# An antibody Fv against a DUF4314 domain-containing protein

## The covered surface

The binder covered a patch of strands and loops on a DUF4314 domain-containing protein from Bacillota. The patch took in the target's N-terminal segment, a serine-rich loop, and several aromatic and acidic side chains. Every structure described here was computed, and every effect on binding was estimated from those models rather than measured.

Target sequence: MNKFPSKETVERLRKQYPAGTRVELVRMNDQYSKLRPGDKGTVDFVDDTGTIFCTWDRGSSLGVVYGEDLVKKL

Starting Fv: VH: QVQLVESGGGVVQPGRSLRLSCAASGFTFSSYDMHWVRQAPGKGLEWVAVIDPGGIYEYSVDSVKGRFTISRDNSKNTLFLQMNSLRAEDTAVYYCAKESRTPGSGFYFDVWGQGTTVTVSS VL: QSVLTQPPSVSAAPGQKVTISCSGSSSNFERLYFSWYQQLPGTAPKLLIYDNSKRPSGIPDRFSGSKSGTSTTLGITGLQTGDEADYYCGTPDPRGKVYVFGGGTKLTVL

Structure prediction before any mutation:
Amino acid sequence: MNKFPSKETVERLRKQYPAGTRVELVRMNDQYSKLRPGDKGTVDFVDDTGTIFCTWDRGSSLGVVYGEDLVKKL
Amino acid sequence: QVQLVESGGGVVQPGRSLRLSCAASGFTFSSYDMHWVRQAPGKGLEWVAVIDPGGIYEYSVDSVKGRFTISRDNSKNTLFLQMNSLRAEDTAVYYCAKESRTPGSGFYFDVWGQGTTVTVSS
Amino acid sequence: QSVLTQPPSVSAAPGQKVTISCSGSSSNFERLYFSWYQQLPGTAPKLLIYDNSKRPSGIPDRFSGSKSGTSTTLGITGLQTGDEADYYCGTPDPRGKVYVFGGGTKLTVL
């Protein structure tokens, strides 16, 4: 069972990924997602569990789970 | 006034199919994740499925995986649940639910339809 | 077997106060936000409380929510016969991908 990242890590992620940050998906570790590496999105917020929620250009609202999925800043 | 209205329920034999619809009005349907929640007679609420605005992500509870497909038509403000290979245990009232969210926290269901009843019996 | 545990039933007289508990089975629930839903007999669920303690417009302040650790509590004061209903807590699961309801609590107003 995966634990949530520390509260300190969540605050660091909020600083790294403020609302409006453009990102590119590197890896989505979720077999039900049609998002692919290279898909682009805009950060909406980082929640208290460390998930980085994005509006993806292809029309998804799926969050990036810290430690399972990976994005990079554009 | 935000409104969700389900239809398509009925009585069917096991192994048959039904397609449920949920007509949405009063909000920008295309901007929200939408869900199906069901309730068997005398039982509690069971979450069934979710679909995001673009249909990029869809997910369903393990007990219906492979049998039920959630979909949406944003041009018609309509959510669907295609239910194949129905079983007696799928007998329930099926509710359409609109997701809402406070940024930084989780989500919840702020608007529910009145439900449509599916009965699977021989 | 819900991962959110509620008592099956509670009862109290009109005018009294009741509380309904909802306990998460995992420490991950400590960071999650809970909602409460009211289901009057023969009707659809209705949102009663969100974000642990906030009331939507139109919900009277005799309904309250609170959270401590992995447990959340619905409070109802000034109990009325019209409050007789099933009450469900809910939250996104700890992975944030699906939604989990408690098993429900039947409130009887005697």
């Amino acid at each position: 069972m995966n634990k949530f990242p520390s509260k300190e890590t969540v605050e660091r992620l909020r600083k790294q990924y403020p609302a409006g940050t453009r990102v590119e998906l590197v890896r989505m570790n979720d077999q039900y997602s049609k998002l692919r590496p290279g898909d682009k999105g805009t950060v909406d917020f980082v929640d208290d569990t460390g998930t980085i929620f994005c509006t993806w250009d292809r029309g998804s609202s799926l969050g990036v789970v810290y430690g399972e999925d990976l994005v990079k800043k554009l | 006034q935000v409104q969700l209205v389900e239809s398509g329920g009925g009585v069917v034999q096991p192994g048959r199919s039904l397609r449920l619809s949920c007509a949405a009005s009063g909000f920008t349907f295309s901007s929200y994740d939408m869900h199906w929640v069901r309730q068997a007679p005398g039982k509690g609420l069971e979450w069934v499925a979710v679909i995001d605005p673009g249909g990029i992500y869809e997910y369903s509870v393990d007990s219906v995986k492979g049998r039920f497909t959630i979909s949406r038509d944003n041009s018609k403000n309509t959510l669907f649940l295609q239910m194949n290979s129905l079983r007696a245990e799928d007998t329930a009232v099926y509710y359409c639910a609109k997701e809402s969210r406070t940024p930084g926290s989780g989500f919840y269901f702020d608007v529910w339809g009145q439900g449509t009843t599916v009965t699977v019996s021989s | 077997q819900s991962v959110l545990t509620q008592p099956p039933s509670v009862s109290a007289a009109p005018g009294q106060k009741v509380t309904i508990s909802c306990s998460g089975s995992s420490s991950n629930f400590e960071r999650l936000y809970f909602s409460w839903y009211q289901q009057l007999p023969g009707t659809a669920p209705k949102l009663l409380i969100y974000d642990n303690s906030k009331r939507p417009s139109g919900i009277p302040d005799r309904f309250s929510g609170s959270k401590s650790g992995t447990s959340t509590t619905l409070g109802i004061t000034g109990l009325q016969t019209g409050d007789e209903a099933d009450y469900y807590c809910g939250t996104p699961d700890p992975r944030g991908k699906v939604y989990v309801f408690g098993g429900g609590t039947k409130l009887t107003v005697l």

Binder residues carry the prefix H: or L: for the heavy or light chain, and target residues carry none. Numbering runs sequentially along each chain and follows no antibody scheme. Each mutant was built on the running best, initially the starting Fv, and compared with it.

## The heavy chain across the target's loops and strands

The first mutant combined H:Ile56 to Gln with L:Lys97 to Tyr, and it seemed to leave predicted affinity lower. In CDR-H2, H:Ile56 had made a backbone-to-backbone hydrogen bond with Lys34 and rested against Lys34, Leu35, Arg58 and Ser60. L:Lys97, in CDR-L3, had no consistent partner. The mutant could not be placed reliably on the target. A polar amide may have suited the hydrocarbon stems of Lys34 and Arg58 poorly, although the two mutations were not separated.

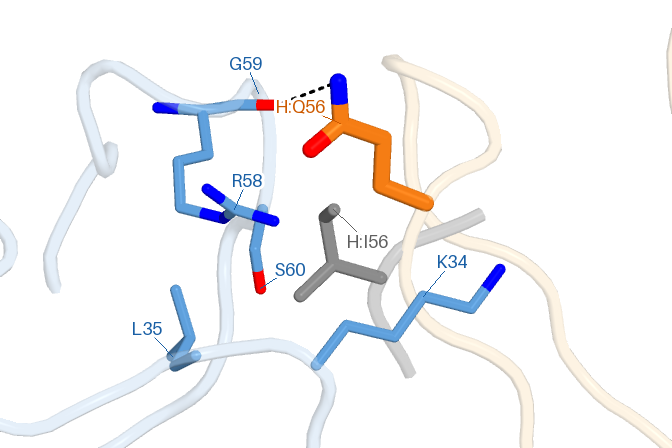
H:Ile56 to Gln, with the old side chain in gray, the new one in orange, and target Lys34, Leu35, Arg58, Gly59 and Ser60 in blue. Dashes in these pictures mark polar contacts in a single prediction; only those that persist from model to model count as bonds in the text.

For the H:Arg101 to Tyr mutant, computed affinity fell relative to the running best. This CDR-H3 arginine had lain against Phe45 and Phe53 on the target's strands, and with tyrosine no dependable binding arrangement emerged. Arginine can lay a flat, positively charged group on an aromatic ring from the end of a flexible chain. Tyrosine may have lacked the necessary reach or charge.

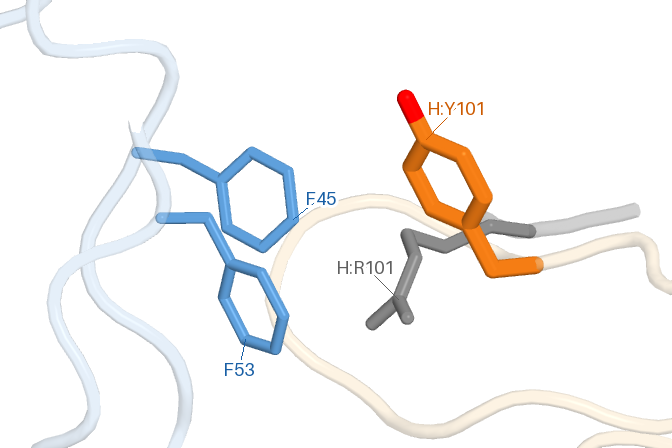
H:Arg101 to Tyr beside target Phe45 and Phe53.

With H:Ile56 to Asp and L:Phe29 to Ile present, the binder's hold was predicted to loosen. L:Phe29, in CDR-L1, had made no lasting target contact, whereas H:Ile56 had sat between the loops bearing Lys34 and Arg58. The new complex was too uncertain to read. Aspartate might look attractive near two basic residues, but it is short and costly to strip of water. A change in CDR-L1 shape could also have contributed.

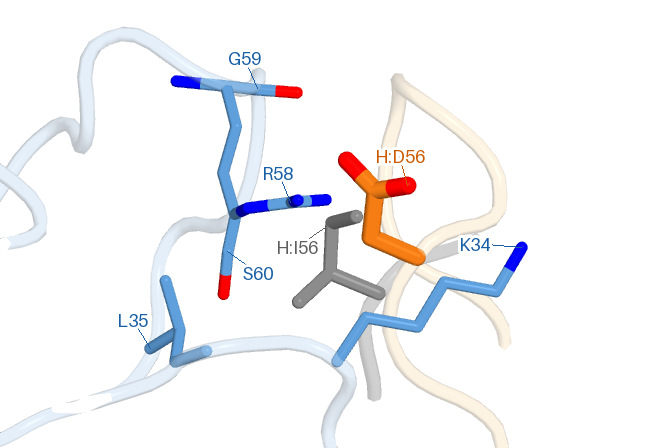
H:Ile56 to Asp with target Lys34, Leu35, Arg58, Gly59 and Ser60.

H:Ile56 to Ser, made alone, was expected to lower affinity. The isoleucine's contacts with Lys34, Leu35, Arg58 and Ser60 gave way to a model with no settled orientation. This mutant tied a loss to position H:56 itself. Serine has the same backbone groups available for hydrogen bonding, so the missing nonpolar bulk was the likelier cause.

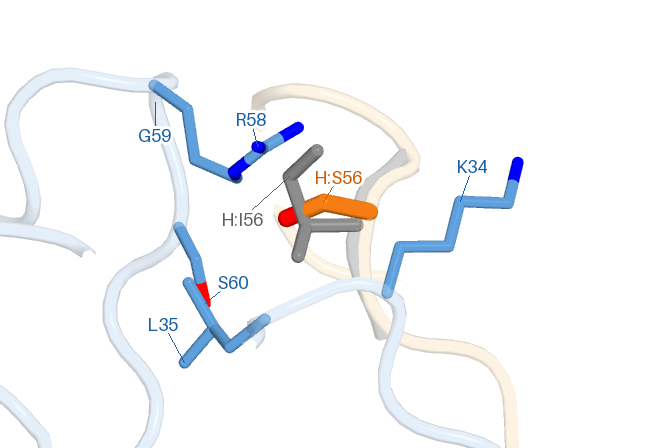
H:Ile56 to Ser among target Lys34, Leu35, Arg58, Gly59 and Ser60.

H:Pro103 to Trp appeared to leave modelled affinity lower. The CDR-H3 proline had only grazed Phe45, and the tryptophan mutant gave no trustworthy complex in which to look for ring stacking. The large indole may not have fitted, or the loop may have relied on proline's rigidity.

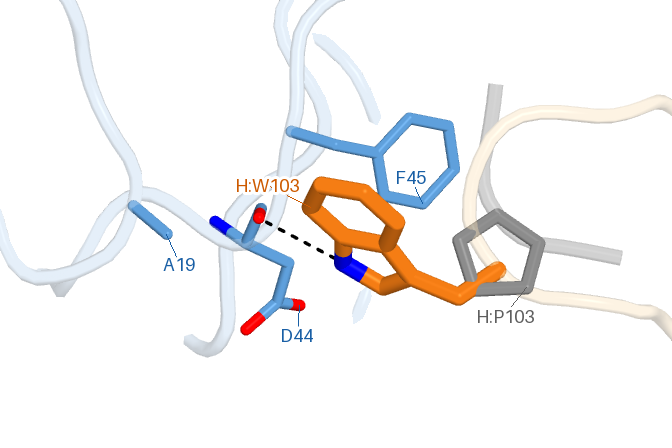
H:Pro103 to Trp near target Ala19, Asp44 and Phe45.

## CDR-H2 and the target loop around Tyr32

For the mutant carrying H:Tyr57 to Arg and H:Gly104 to Met, predicted affinity dropped. H:Tyr57 had leaned on Tyr32, Ser33 and Leu62, while H:Gly104 in CDR-H3 had skimmed Arg14 and the stretch from Phe45 to Asp48. Neither new side chain could be located with confidence. Losing the aromatic ring and crowding the space around the glycine were both plausible causes.

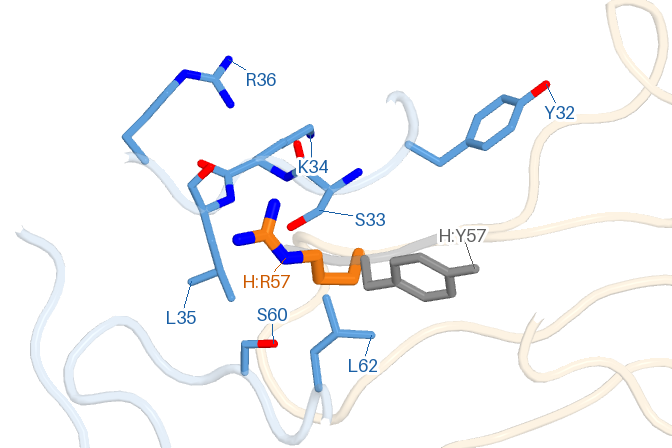
H:Tyr57 to Arg, overlaid on the earlier design's pose, with target Tyr32 through Arg36, Ser60 and Leu62.

With H:Tyr57 to Trp in place, the binder's grip was predicted to weaken. The tyrosine's fit against Tyr32, Ser33 and Leu62 had no reliable counterpart in the mutant model. Aromatic character alone seemed insufficient, and the site may have favored tyrosine's smaller ring or its hydroxyl. The starting Fv remained the running best.

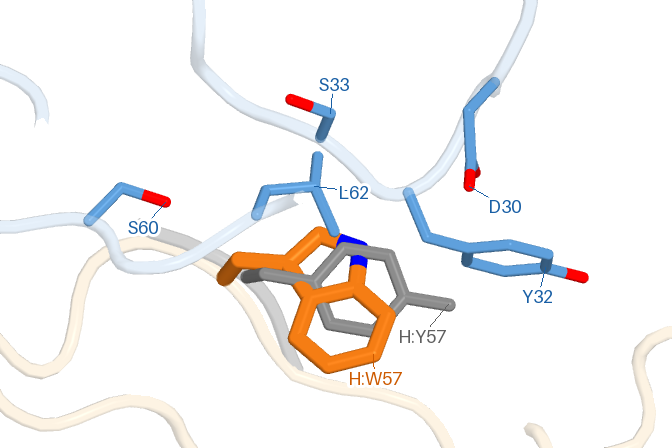
H:Tyr57 to Trp, superposed on the earlier design's pose, with target Asp30, Tyr32, Ser33, Ser60 and Leu62.

H:Glu58 to Gln together with L:Tyr99 to Thr was expected to raise affinity. Position H:58 in CDR-H2 brushed Tyr32 and Lys34 both before and after losing its charge, and L:99 in CDR-L3 had no regular partner in either form. Elsewhere, L:Tyr33 gained packing against Asp48, its hydrogen-bond partner in the starting model. This suggested an indirect adjustment of the loops that could not be credited to either mutation alone. Both were carried forward.

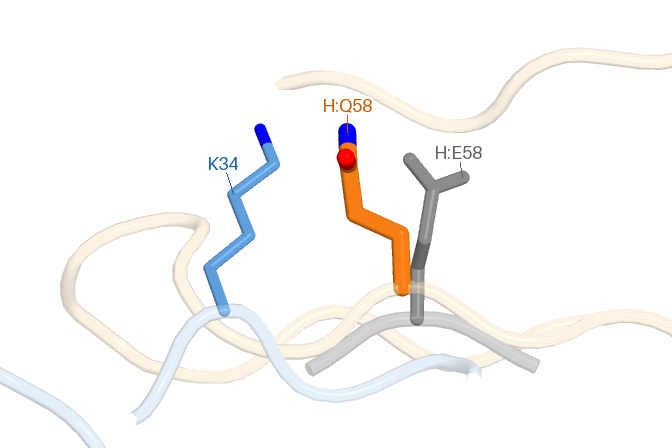
H:Glu58 to Gln next to target Lys34.

H:Ile56 to Leu seemed to leave computed affinity higher, and it joined the running best. Leucine preserved the backbone hydrogen bond with Lys34 and the packing against Lys34, Arg58 and Ser60, though it gave up Leu35. Set beside the glutamine, aspartate and serine mutants, this pointed to a preference for a sizeable aliphatic side chain. Leucine branches farther from the backbone and may have fitted more comfortably, but the contacts alone did not explain its advantage.

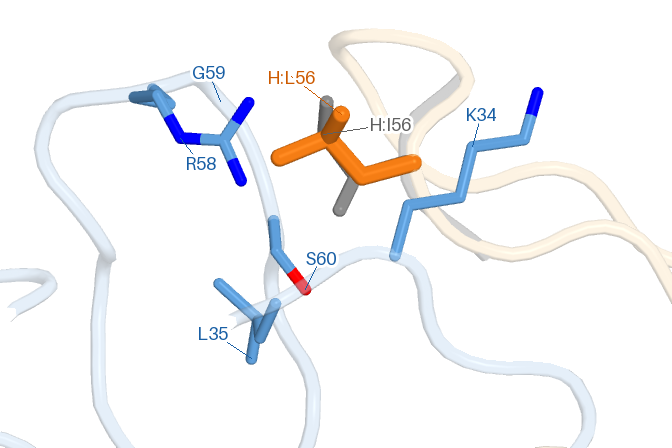
H:Ile56 to Leu with target Lys34, Leu35, Arg58, Gly59 and Ser60.

For the mutant pairing H:Tyr57 to Met with L:Arg31 to Lys, predicted affinity fell sharply. In the running best, H:Tyr57 touched Asp30, Tyr32, Ser33 and Leu62. L:Arg31, in CDR-L1, lay along Phe4, Asp48 and Thr49 and hydrogen-bonded to the backbones of Pro5 and Asp48. The mutant had no credible docked arrangement and was dropped. Lysine kept the charge but lacked arginine's spread of hydrogen-bond donors, and methionine lacked tyrosine's flat ring. Either loss could have mattered.

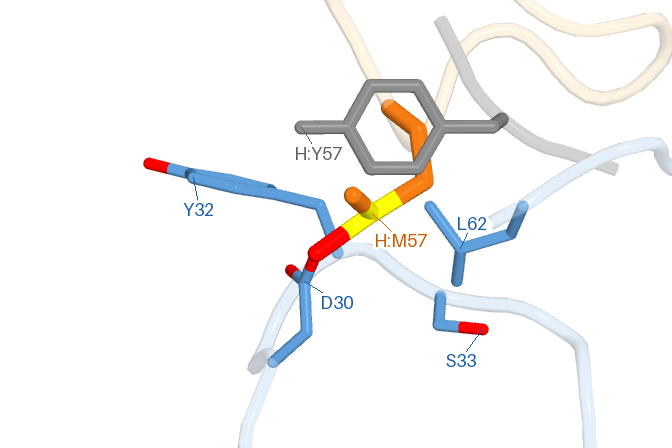
H:Tyr57 to Met beside target Asp30, Tyr32, Ser33 and Leu62.

## Charged residues of CDR-H1 and CDR-L3

With H:Asp33 to Met and L:Arg95 to Tyr present, the binder's hold was predicted to loosen greatly. H:Asp33 in CDR-H1 had hydrogen-bonded to Ser61. L:Arg95 in CDR-L3, originally paired with Glu68, had by then formed salt bridges with Asp30 and Asp69. It also bonded to the Gly63 backbone and pressed against Asp30, Leu62 and Val65. The mutant's placement was unresolved, but tyrosine could not supply salt bridges, and methionine is a poor hydrogen-bond partner. The share of each mutation remained unknown, and neither was kept.

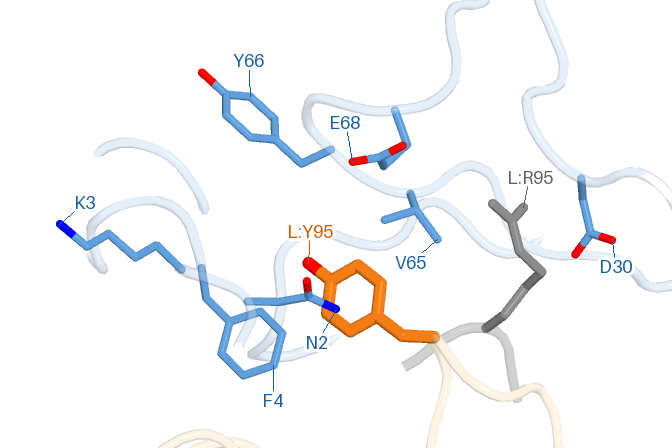
L:Arg95 to Tyr, overlaid on the earlier design's pose, with target Asn2, Lys3, Phe4, Asp30, Val65, Tyr66 and Glu68.

## Loop positions bordering the interface

H:Glu99 to Tyr was expected to raise affinity, and it was carried forward. Neither residue at this position, at the base of CDR-H3, engaged the target consistently. Nearby, however, H:Arg101 gained packing against Asp44. Replacing an acid with an aromatic ring may have changed how the loop presented that arginine.

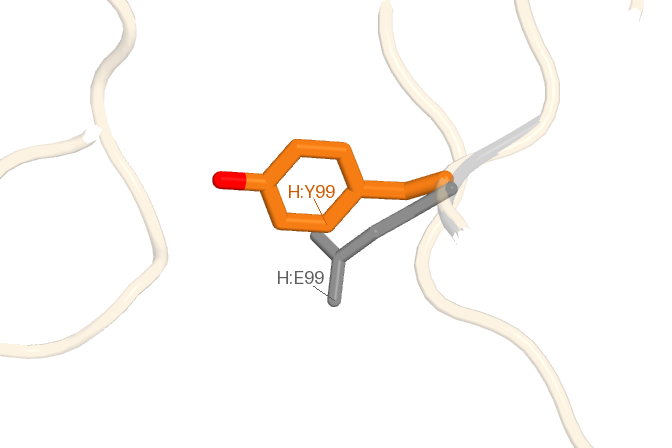
H:Glu99 to Tyr, with no target residue close enough to draw.

H:Ser100 to Val appeared to leave predicted affinity about where it was. This CDR-H3 position had no persistent target contact with either side chain. H:Arg101 picked up a hydrogen bond to the Ser61 backbone, but the added bond brought no clear overall benefit. The running best kept serine.

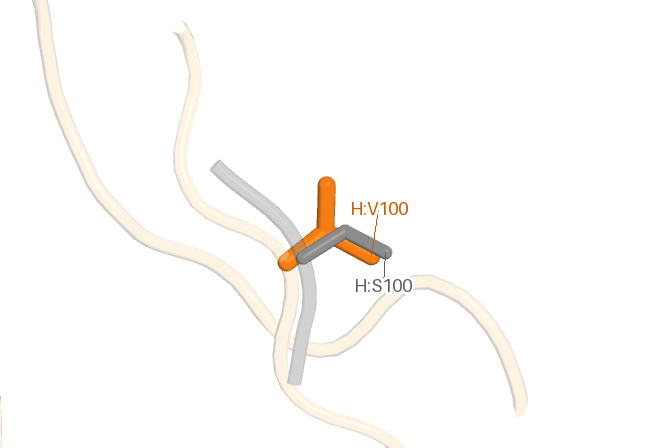
H:Ser100 to Val, with no target residue within drawing range.

For the H:Gly55 to Ile mutant, modelled affinity stayed roughly level. Both glycine and isoleucine made only glancing contact with Lys34. CDR-H2 apparently had room for the added bulk but offered it little target surface to cover, in contrast to neighboring H:56. The mutation was not retained.

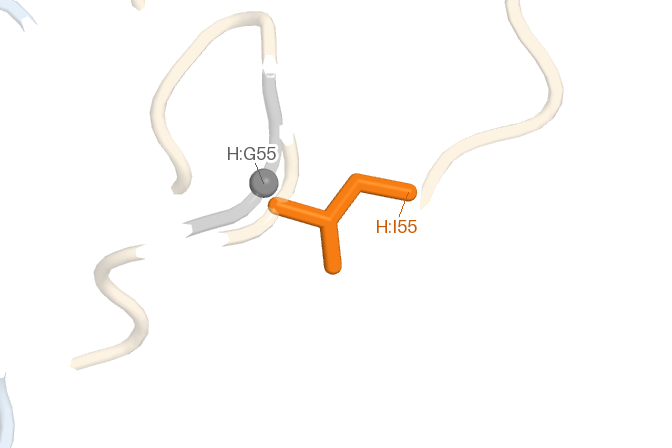
H:Gly55 to Ile, with no target residue near enough to be shown.

With L:Pro92 to Asn present, the binder's hold was predicted to tighten, and the mutant became the running best. Neither residue at this CDR-L3 position made stable contact with the target, so direct contacts did not explain the gain. Releasing proline's backbone constraint may have let the loop settle more favorably.

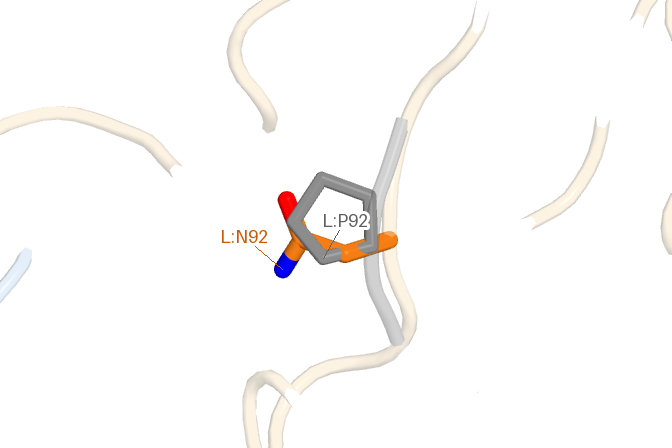
L:Pro92 to Asn, with no target residue close enough to appear.

## The interface as a whole

The best design overall carried H:Ile56 to Leu, H:Glu58 to Gln, H:Glu99 to Tyr, L:Pro92 to Asn and L:Tyr99 to Thr. Its predicted binding was far better than that of the starting Fv, although confidence in the modelled interface was only moderate.

Final Fv: VH: QVQLVESGGGVVQPGRSLRLSCAASGFTFSSYDMHWVRQAPGKGLEWVAVIDPGGLYQYSVDSVKGRFTISRDNSKNTLFLQMNSLRAEDTAVYYCAKYSRTPGSGFYFDVWGQGTTVTVSS VL: QSVLTQPPSVSAAPGQKVTISCSGSSSNFERLYFSWYQQLPGTAPKLLIYDNSKRPSGIPDRFSGSKSGTSTTLGITGLQTGDEADYYCGTNDPRGKVTVFGGGTKLTVL

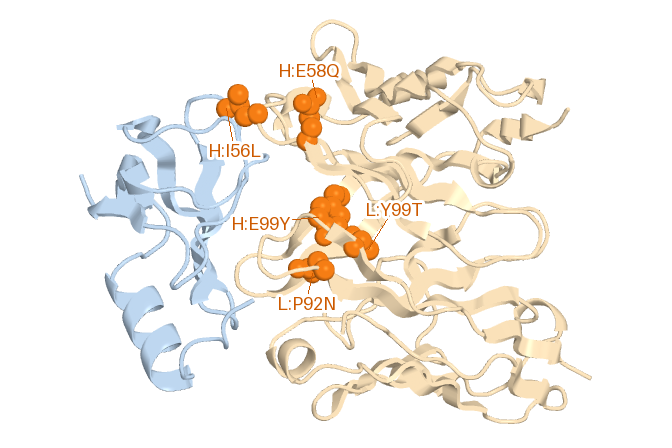
The whole final complex, with the target in pale blue, the binder in pale orange, and side chains that differ from the start as orange spheres.

On the heavy chain, the predictions favored an aliphatic residue at H:56 against Lys34, Arg58 and Ser60, with leucine the best of those tried. They also favored tyrosine at H:57 against Tyr32, Ser33 and Leu62. Over Phe45 they preferred proline at H:103 and arginine at H:101, which ended in a salt bridge with Asp44.

With support only from paired mutations, the models also favored keeping H:Asp33 for its bond to Ser61, L:Arg31 for Phe4 and the backbones of Pro5 and Asp48, and L:Arg95 for the acidic Asp30 and Asp69.

The predictions argued against polar residues at H:56, tryptophan at H:57 or H:103, and replacing the contacting arginines. For this target they favored preserving the chemistry of the main contacts while varying the loop residues around them, as at H:99, L:92 and the H:58 and L:99 pair.